# Changes to an antibody Fv against Kribbella menaquinone-dependent protoporphyrinogen oxidase

Target, menaquinone-dependent protoporphyrinogen oxidase from Kribbella: MTVLITYATKMGATASIAAAIGVELRAAGFTVDVHELGAVQAVTPYDAVILGSAIYQGRWLPEAVRFLRRHERQLRTRRVWLFHSGPIGTGSRPDQPVPADVARLAREIGAPPVKTFAGDLQPDAVLHHADLERLVGDSRDWQDVRAWSHHIATALETPPAD

Starting Fv, numbered sequentially along its heavy and light chains: VH: QVQLVQSGAEVKKPGSSVKVSCKASGYTFTRYVISWVRQAPGQGLEWIGGIGTRFGTTNYNAKFQGRVTITVDKSTTTAYMELSSLRSEDTAVYFCARNSDLKHYNPLAVWGQGTTVTVSS VL: DIQMTQSPSSLSASVGDRVTITCKASQSIDWALAWYQQKPGKAPKFLIYAGSTLQSGVPDRFSGSGSGTDFTLTISSLQPEDFATYFCQQDYNPPWTFGQGTKLEIK

In silico complex, binder last:
Amino acid sequence: MTVLITYATKMGATASIAAAIGVELRAAGFTVDVHELGAVQAVTPYDAVILGSAIYQGRWLPEAVRFLRRHERQLRTRRVWLFHSGPIGTGSRPDQPVPADVARLAREIGAPPVKTFAGDLQPDAVLHHADLERLVGDSRDWQDVRAWSHHIATALETPPAD
Amino acid sequence: QVQLVQSGAEVKKPGSSVKVSCKASGYTFTRYVISWVRQAPGQGLEWIGGIGTRFGTTNYNAKFQGRVTITVDKSTTTAYMELSSLRSEDTAVYFCARNSDLKHYNPLAVWGQGTTVTVSS
Amino acid sequence: DIQMTQSPSSLSASVGDRVTITCKASQSIDWALAWYQQKPGKAPKFLIYAGSTLQSGVPDRFSGSGSGTDFTLTISSLQPEDFATYFCQQDYNPPWTFGQGTKLEIK
Repeated sequence: MTVLITYATKMGATASIAAAIGVELRAAGFTVDVHELGAVQAVTPYDAVILGSAIYQGRWLPEAVRFLRRHERQLRTRRVWLFHSGPIGTGSRPDQPVPADVARLAREIGAPPVKTFAGDLQPDAVLHHADLERLVGDSRDWQDVRAWSHHIATALETPPAD
Repeated sequence: QVQLVQSGAEVKKPGSSVKVSCKASGYTFTRYVISWVRQAPGQGLEWIGGIGTRFGTTNYNAKFQGRVTITVDKSTTTAYMELSSLRSEDTAVYFCARNSDLKHYNPLAVWGQGTTVTVSS
Repeated sequence: DIQMTQSPSSLSASVGDRVTITCKASQSIDWALAWYQQKPGKAPKFLIYAGSTLQSGVPDRFSGSGSGTDFTLTISSLQPEDFATYFCQQDYNPPWTFGQGTKLEIK
């Protein structure tokens, strides 16, 4: 089981979230590549893809949308999770709507709805599990990243149906 | 036939622990997630946690974090849920359930018969 | 946590009636909603996933609709075996939360 985590980021928060997901999935025993989107040539080497984008003014970064469209056929046959993080959240979960083009692509690929993470997550270097333990200890928003990562790890333990 | 069969009813004192078993049969055990859900008398359903059956990765409801341990034994195709530091509020029917074959959706398609746990002094 | 609120809490209906039960999420869950049926003393039975897709073997008198925060379960012509409690569940984000239930009783 090989997993790609790929992202498009503007201010680094999305990259930090991707790194944290990678730390959790590696700790669960999966082989994981974490790459900025521009470094990814193909999805075909991977059994699962987790893709994230920063969101600004109600839109994903254009390169992330183009990546989904380009690889849509190959993504349909893989386990796919999508996430985004926006520029600002409030004390409650921010109401950052999923852009209509992304929601349509998610549905066509057969992915779950896009996961929204808080937009004010501070960029941080997440190199090891200990870094994430520290962040989770101090932040409910980082606890949300961990919980979502554990959900994915649990799901990836089961092979796809068919 | 696909089946989840749970251990029998338990009566426990406050402060003790309970361990409920869930024996799976009729399918390939390592292809599905096992979840635990409880239902207090006259109440709705509450998800406790789940476990990937291949590597044993757990995901717990934070409400139960620190008191619950979910495990699997692949050789007996059995899942276990242990809840410690029991209180009267933990009186409930405890269900194990298996997800469906759906690629990304995780609804609980197959359920055990339930195990009644009563916590009383 | 995402709160799921069902309406009504209970409902009386006759065989043959069209019945509608609603479920409201405290935030958007897009299409990530399941419906379950539970009879007294029994485990829940899975009916619908992804808001509207019937599980194999579920009669087509059951249907689900909605997206975002507002979801509906409809039974088009109520049968005697349909008297039960119905639960919605979001599967958007852990913890996987359920509605408090709607008890459907025979009139």

All structures were computed, so every binding effect is a prediction rather than a measurement.

## Trial 1

Light W31V replaced a tryptophan that lay against target Ala106, Arg107 and Pro113. In the model, the change appeared to leave binding no better or worse, and it was dropped. Valine made no steady contact, suggesting that the large ring was dispensable.

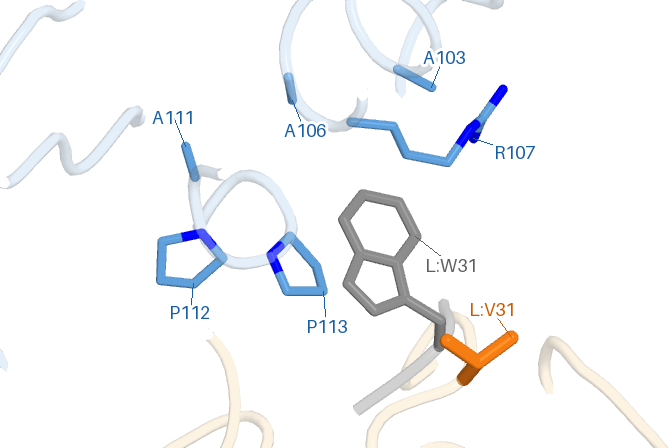
Light W31V (old side chain gray, new orange) is shown with target Ala106, Arg107 and Pro113 (blue). The close-ups each come from a single predicted structure, whose polar contacts are dashed; the text goes by what most predictions agree on, which may be fewer bonds.

## Trial 2

Heavy R31E, G56K and K103T were combined. Heavy Arg31 had contacted target Pro159 and Pro160, heavy Gly56 had hydrogen-bonded to target Glu157, and heavy Lys103 to target Arg76, Arg78 and Arg79. Against the starting design, the computed outcome was strongly negative for binding. The variant could not be placed reliably, leaving the cause unresolved.

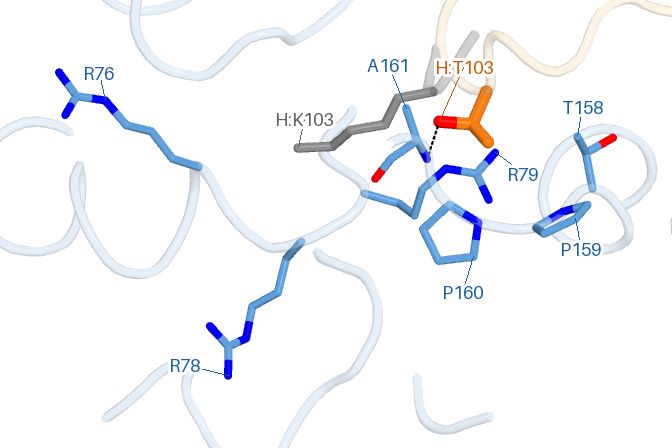
Heavy K103T is shown with target Arg76, Arg78 and Arg79.

## Trial 3

Heavy G52N and D101I altered residues near target Glu157 and Ala161, respectively. Heavy H104M also removed a histidine lodged between target segments Arg79–Trp81 and Gly110–Pro112. Predicted affinity fell sharply, and no dependable pose emerged. Methionine cannot reproduce the histidine's hydrogen bonds to the target backbone, one possible cause.

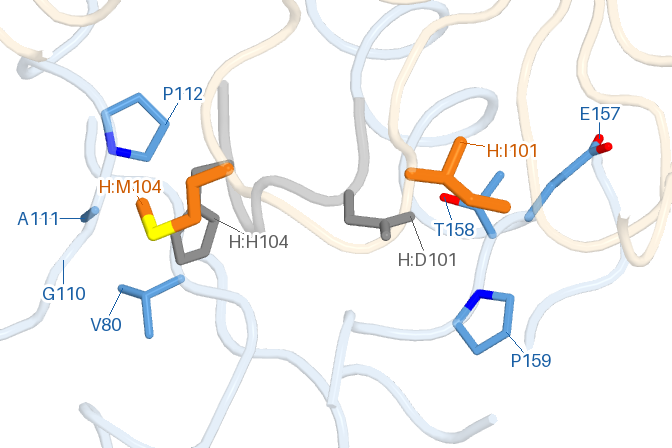
Heavy H104M and D101I are overlaid on the earlier pose, with target Val80, Gly110 and Pro159.

## Trial 4

Light D30Y replaced an aspartate resting against target Pro113. Modelled binding improved, and this became the best design so far. Tyrosine kept that contact and reached target Val98, touching it and hydrogen-bonding to its backbone. A hydroxyl-tipped ring probably suited this nonpolar patch better than a short carboxylate.

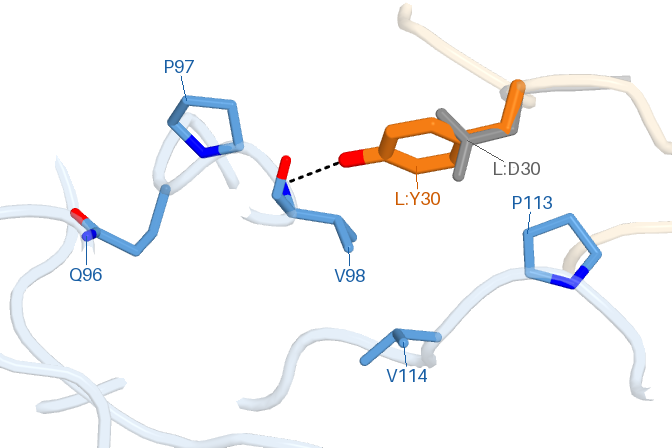
Light D30Y is shown with target Val98 and Pro113.

## Trial 5

Heavy T57R and D101F accompanied light W31V and W96H. On the target, the threonine had engaged Thr154 and Glu157, the aspartate had grazed Ala161, and the tryptophans had met the Pro113 region and His151, respectively. Expected affinity was greatly reduced. Without a trustworthy pose, no single change could be blamed.

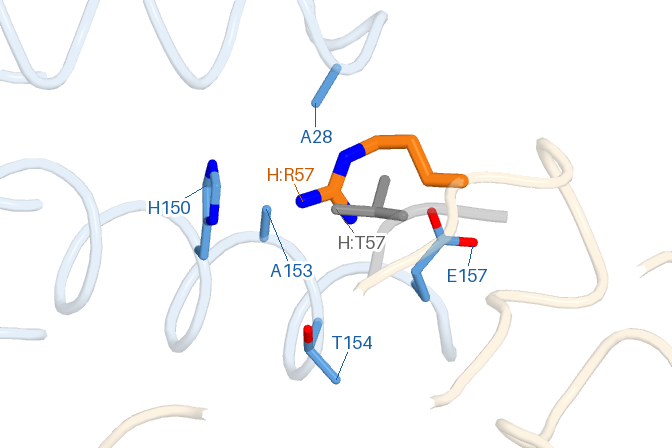
Heavy T57R is shown with target Thr154 and Glu157.

## Trial 6

Heavy T53R, R54F, D101Y and K103F were combined. The first two positions had hydrogen-bonded to target Glu157, the aspartate had skimmed target Ala161, and the lysine had bonded to the backbone of target Arg76. In the model, the changes appeared to leave binding far worse.

The new tyrosine contacted target Arg79 and Thr158–Pro160, and heavy Phe103 lay along target Arg76–Arg78. However, both phenylalanines forfeited side-chain hydrogen bonds, which the added packing may not have offset.

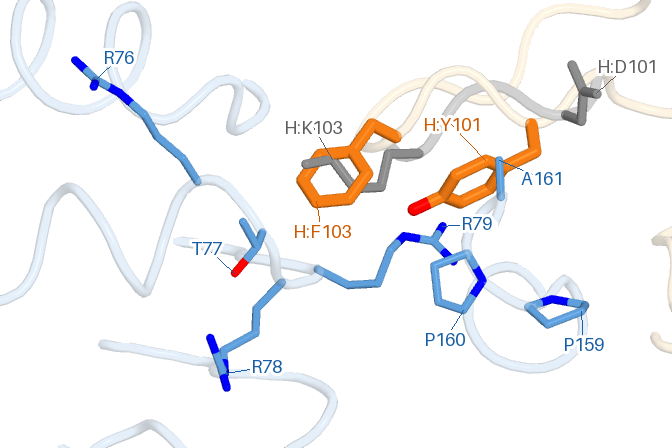
Heavy K103F and D101Y are shown with target Arg76, Arg79 and Pro160.

## Trial 7

Heavy G52Y, T53R and G56Y replaced two glycines that brushed target Glu157 and a threonine whose backbone bonded to it. Against the best design so far, the computed outcome was flat, and the changes were dropped. The pose shifted, with heavy Tyr52 hydrogen-bonding to target Glu157 while heavy Arg53 and Tyr56 found no lasting partner. Heavy Arg54 lost its bonds to that glutamate, so gains and losses perhaps cancelled.

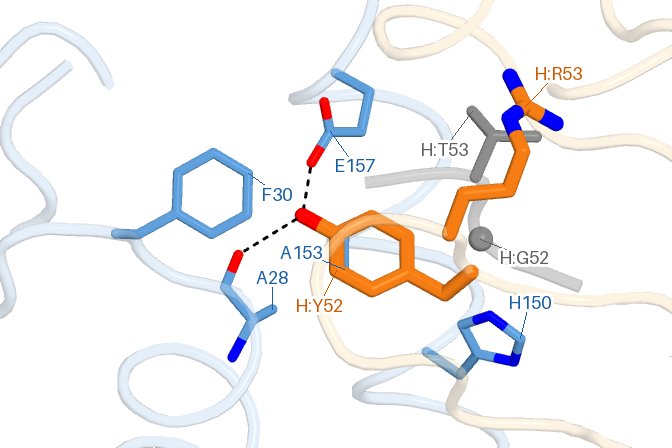
Heavy G52Y and T53R are shown with target Ala153 and Glu157, the old binder overlaid on the new pose.

## Trial 8

Heavy T57N joined light W31I and A50D. The threonine had bonded to target Glu157, the tryptophan had covered target Ala106, Arg107, Pro112 and Pro113, and the alanine had grazed target Arg107. Predicted affinity fell steeply.

Asparagine preserved the glutamate bonds, and both new light residues touched target Pro113, but heavy Lys103 no longer rested on target Arg79. Placing a carboxylate against proline may have been costly, although that change was not isolated.

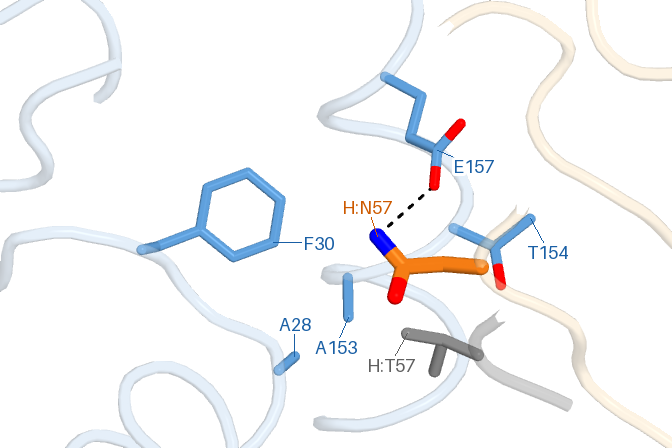
Heavy T57N is shown with target Thr154 and Glu157.

## Trial 9

Heavy R31N shortened a residue that touched target Pro159 and bonded through its backbone to target Thr158. Modelled binding held steady, and the change was not kept. Asparagine still met the proline, suggesting that arginine's length and charge were unnecessary.

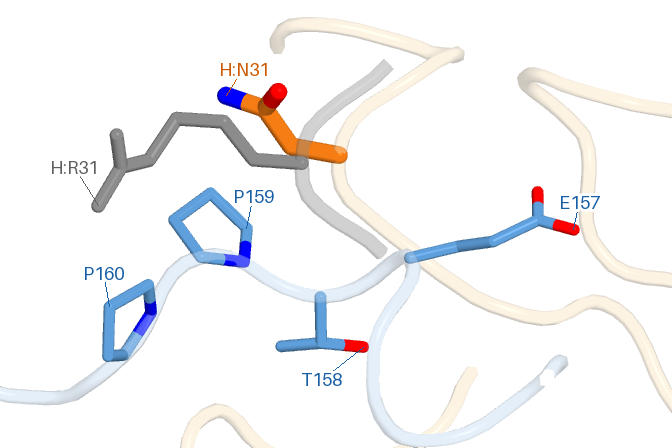
Heavy R31N is shown with target Thr158 and Pro159.

## Trial 10

Heavy T53S and T57H came with light Y92W. Both threonines had bonded to target Glu157, and the tyrosine had lain along target Pro113–Lys115. Expected affinity was reduced.

Serine kept its backbone bond, and histidine added target Ala28, Phe30 and Ala153. Tryptophan, however, packed less extensively than tyrosine, and heavy His104 lost packing against target Val80 and Trp81. These losses may have outweighed the gains.

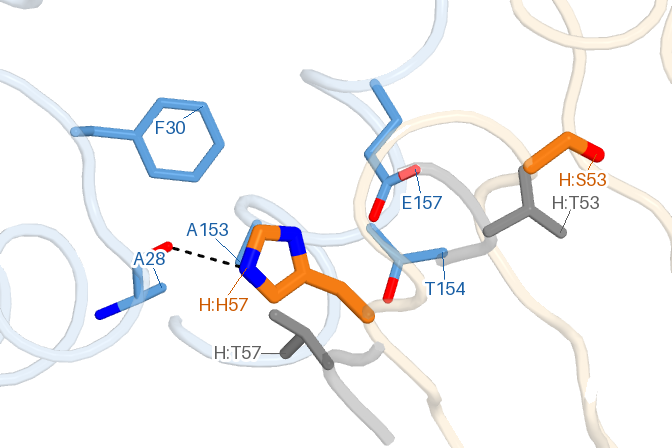
Heavy T57H and T53S are shown with target Ala28, Phe30 and Glu157.

## Trial 11

Heavy V33L, T57R, D101A and H104Y were combined. On the target, the valine had contacted Thr154 and Thr158, the threonine Thr154 and Glu157, and the aspartate, faintly, Ala161. The histidine had occupied the cleft around target Val80 and Pro112. In the model, the binder appeared to bind better, and all four changes were carried forward.

Arginine formed a salt bridge with target Glu157 and reached target Ala28 and Phe30. Tyrosine filled the cleft, bonding to the backbone of target Arg78 and Val80. Leucine lay against both target threonines, while alanine remained peripheral. Charge pairing and fuller packing plausibly helped, but T57R had also been present in trial 5, so it did not guarantee improvement.

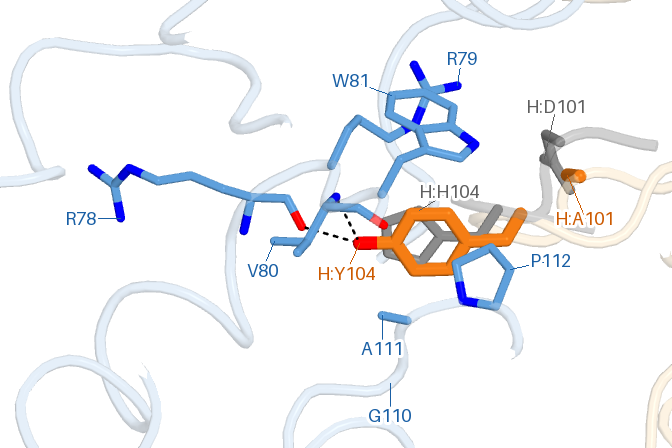
Heavy H104Y and D101A are shown with target Arg78, Val80, Trp81 and Pro112.

## Trial 12

Heavy F55A and G56P altered residues whose backbones bonded to target Glu157, while heavy Y104L removed the ring from the cleft. Against the best design so far, the computed outcome was strongly negative. No reliable pose was found. Proline lacks a backbone hydrogen-bond donor and leucine lacks tyrosine's ring and hydroxyl, so either could have contributed.

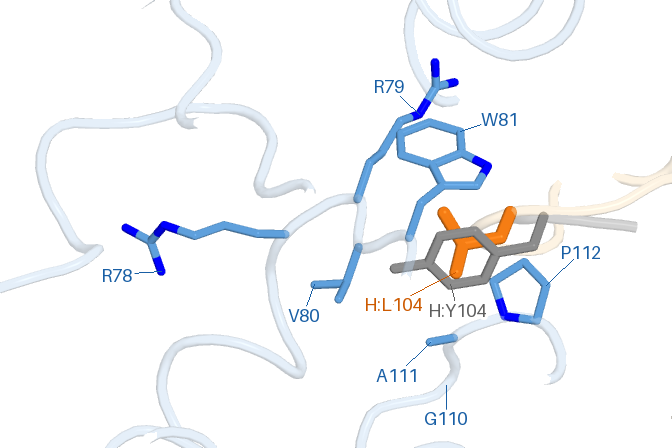
Heavy Y104L is shown with target Val80, Trp81 and Pro112.

## Trial 13

Heavy R31N was combined with light W31M and P94F. The arginine had touched target Pro159, the tryptophan target Arg107 and Pro113, and the proline, marginally, target Ala147 and His151. Predicted affinity rose, and all three changes were kept.

The pose shifted. Asparagine and methionine retained the contacts with the target prolines, phenylalanine met target Thr154, and heavy Asn99 gained a hydrogen bond to target Thr158. Better coverage of the target helix may have helped, but the trial did not separate the changes.

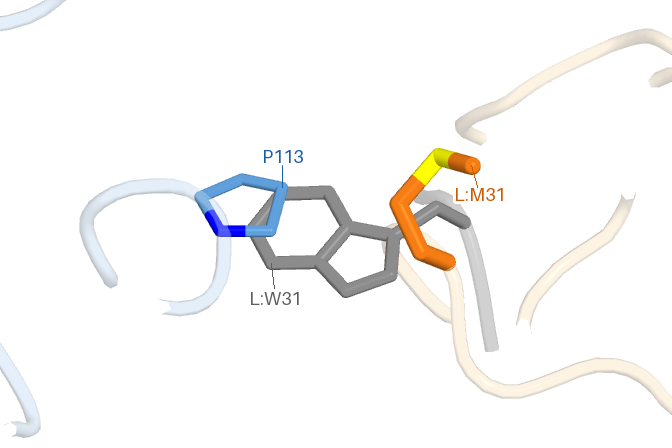
Light W31M is shown with target Pro113, the old binder overlaid on the new pose.

## Trial 14

Heavy G52R, A101F and Y104W enlarged residues that had, respectively, grazed target Glu157, touched target Ala161 and filled the cleft. Modelled binding declined sharply, with no credible placement of the binder. Crowding was a possible cause, but there were no contacts to confirm it.

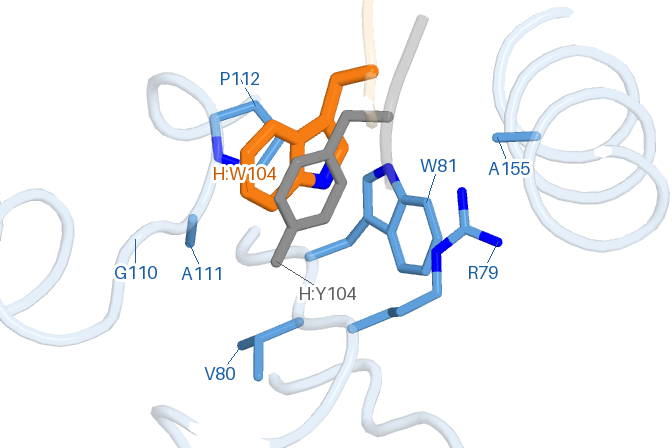
Heavy Y104W is shown with target Val80, Trp81 and Pro112.

## Trial 15

Light Y30H replaced a tyrosine that now lay against target Pro113 and Lys115 and bonded to the backbone of target Thr116. Expected affinity was essentially unchanged, and tyrosine stayed. Histidine touched target Pro113 and bonded to its backbone, suggesting that either polar ring could serve.

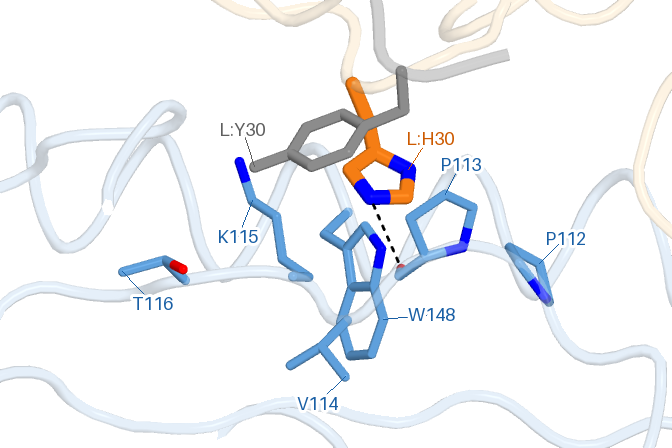
Light Y30H is shown with target Pro113, Lys115 and Thr116.

## Final design and target preferences

The best design came from trial 13 and was predicted to bind far better than the start. It carried heavy R31N, V33L, T57R, D101A and H104Y, with light D30Y, W31M and P94F.

Final sequence: VH: QVQLVQSGAEVKKPGSSVKVSCKASGYTFTNYLISWVRQAPGQGLEWIGGIGTRFGRTNYNAKFQGRVTITVDKSTTTAYMELSSLRSEDTAVYFCARNSALKYYNPLAVWGQGTTVTVSS VL: DIQMTQSPSSLSASVGDRVTITCKASQSIYMALAWYQQKPGKAPKFLIYAGSTLQSGVPDRFSGSGSGTDFTLTISSLQPEDFATYFCQQDYNFPWTFGQGTKLEIK

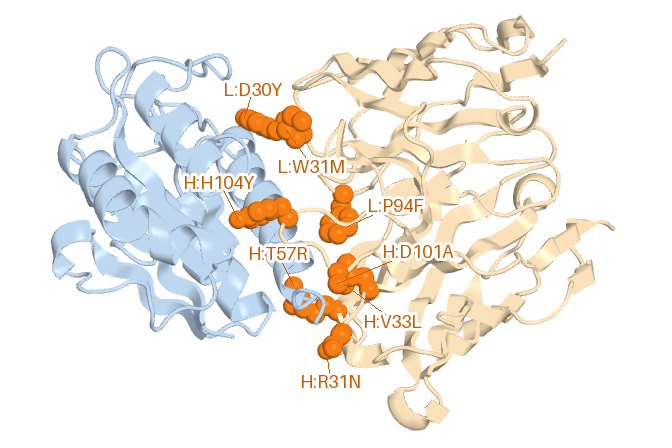
The final complex is shown with the target pale blue, the binder pale orange and the changed side chains as orange spheres.

The predictions favored hydrogen bonds to exposed target backbone, supported by close packing. Heavy Tyr104 filled the cleft around target Val80 and Pro112, while heavy Lys103 bonded to the adjacent loop. Light position 30 favored a polar ring beside target Pro113, the only gain traced to a single change, whereas light position 31 did not need tryptophan. Along the target helix bearing His151, Thr154 and Glu157, the preferred design used aromatic or nonpolar side chains at light Tyr92, Phe94 and Trp96 and heavy Leu33. Heavy Arg57 ended against target Ala28 without its earlier salt bridge.

The predictions disfavored combinations that removed heavy Lys103, put bulky residues at heavy position 101, or placed methionine, leucine or tryptophan at heavy position 104. These cautions remain inferences, because none of those changes was tested alone.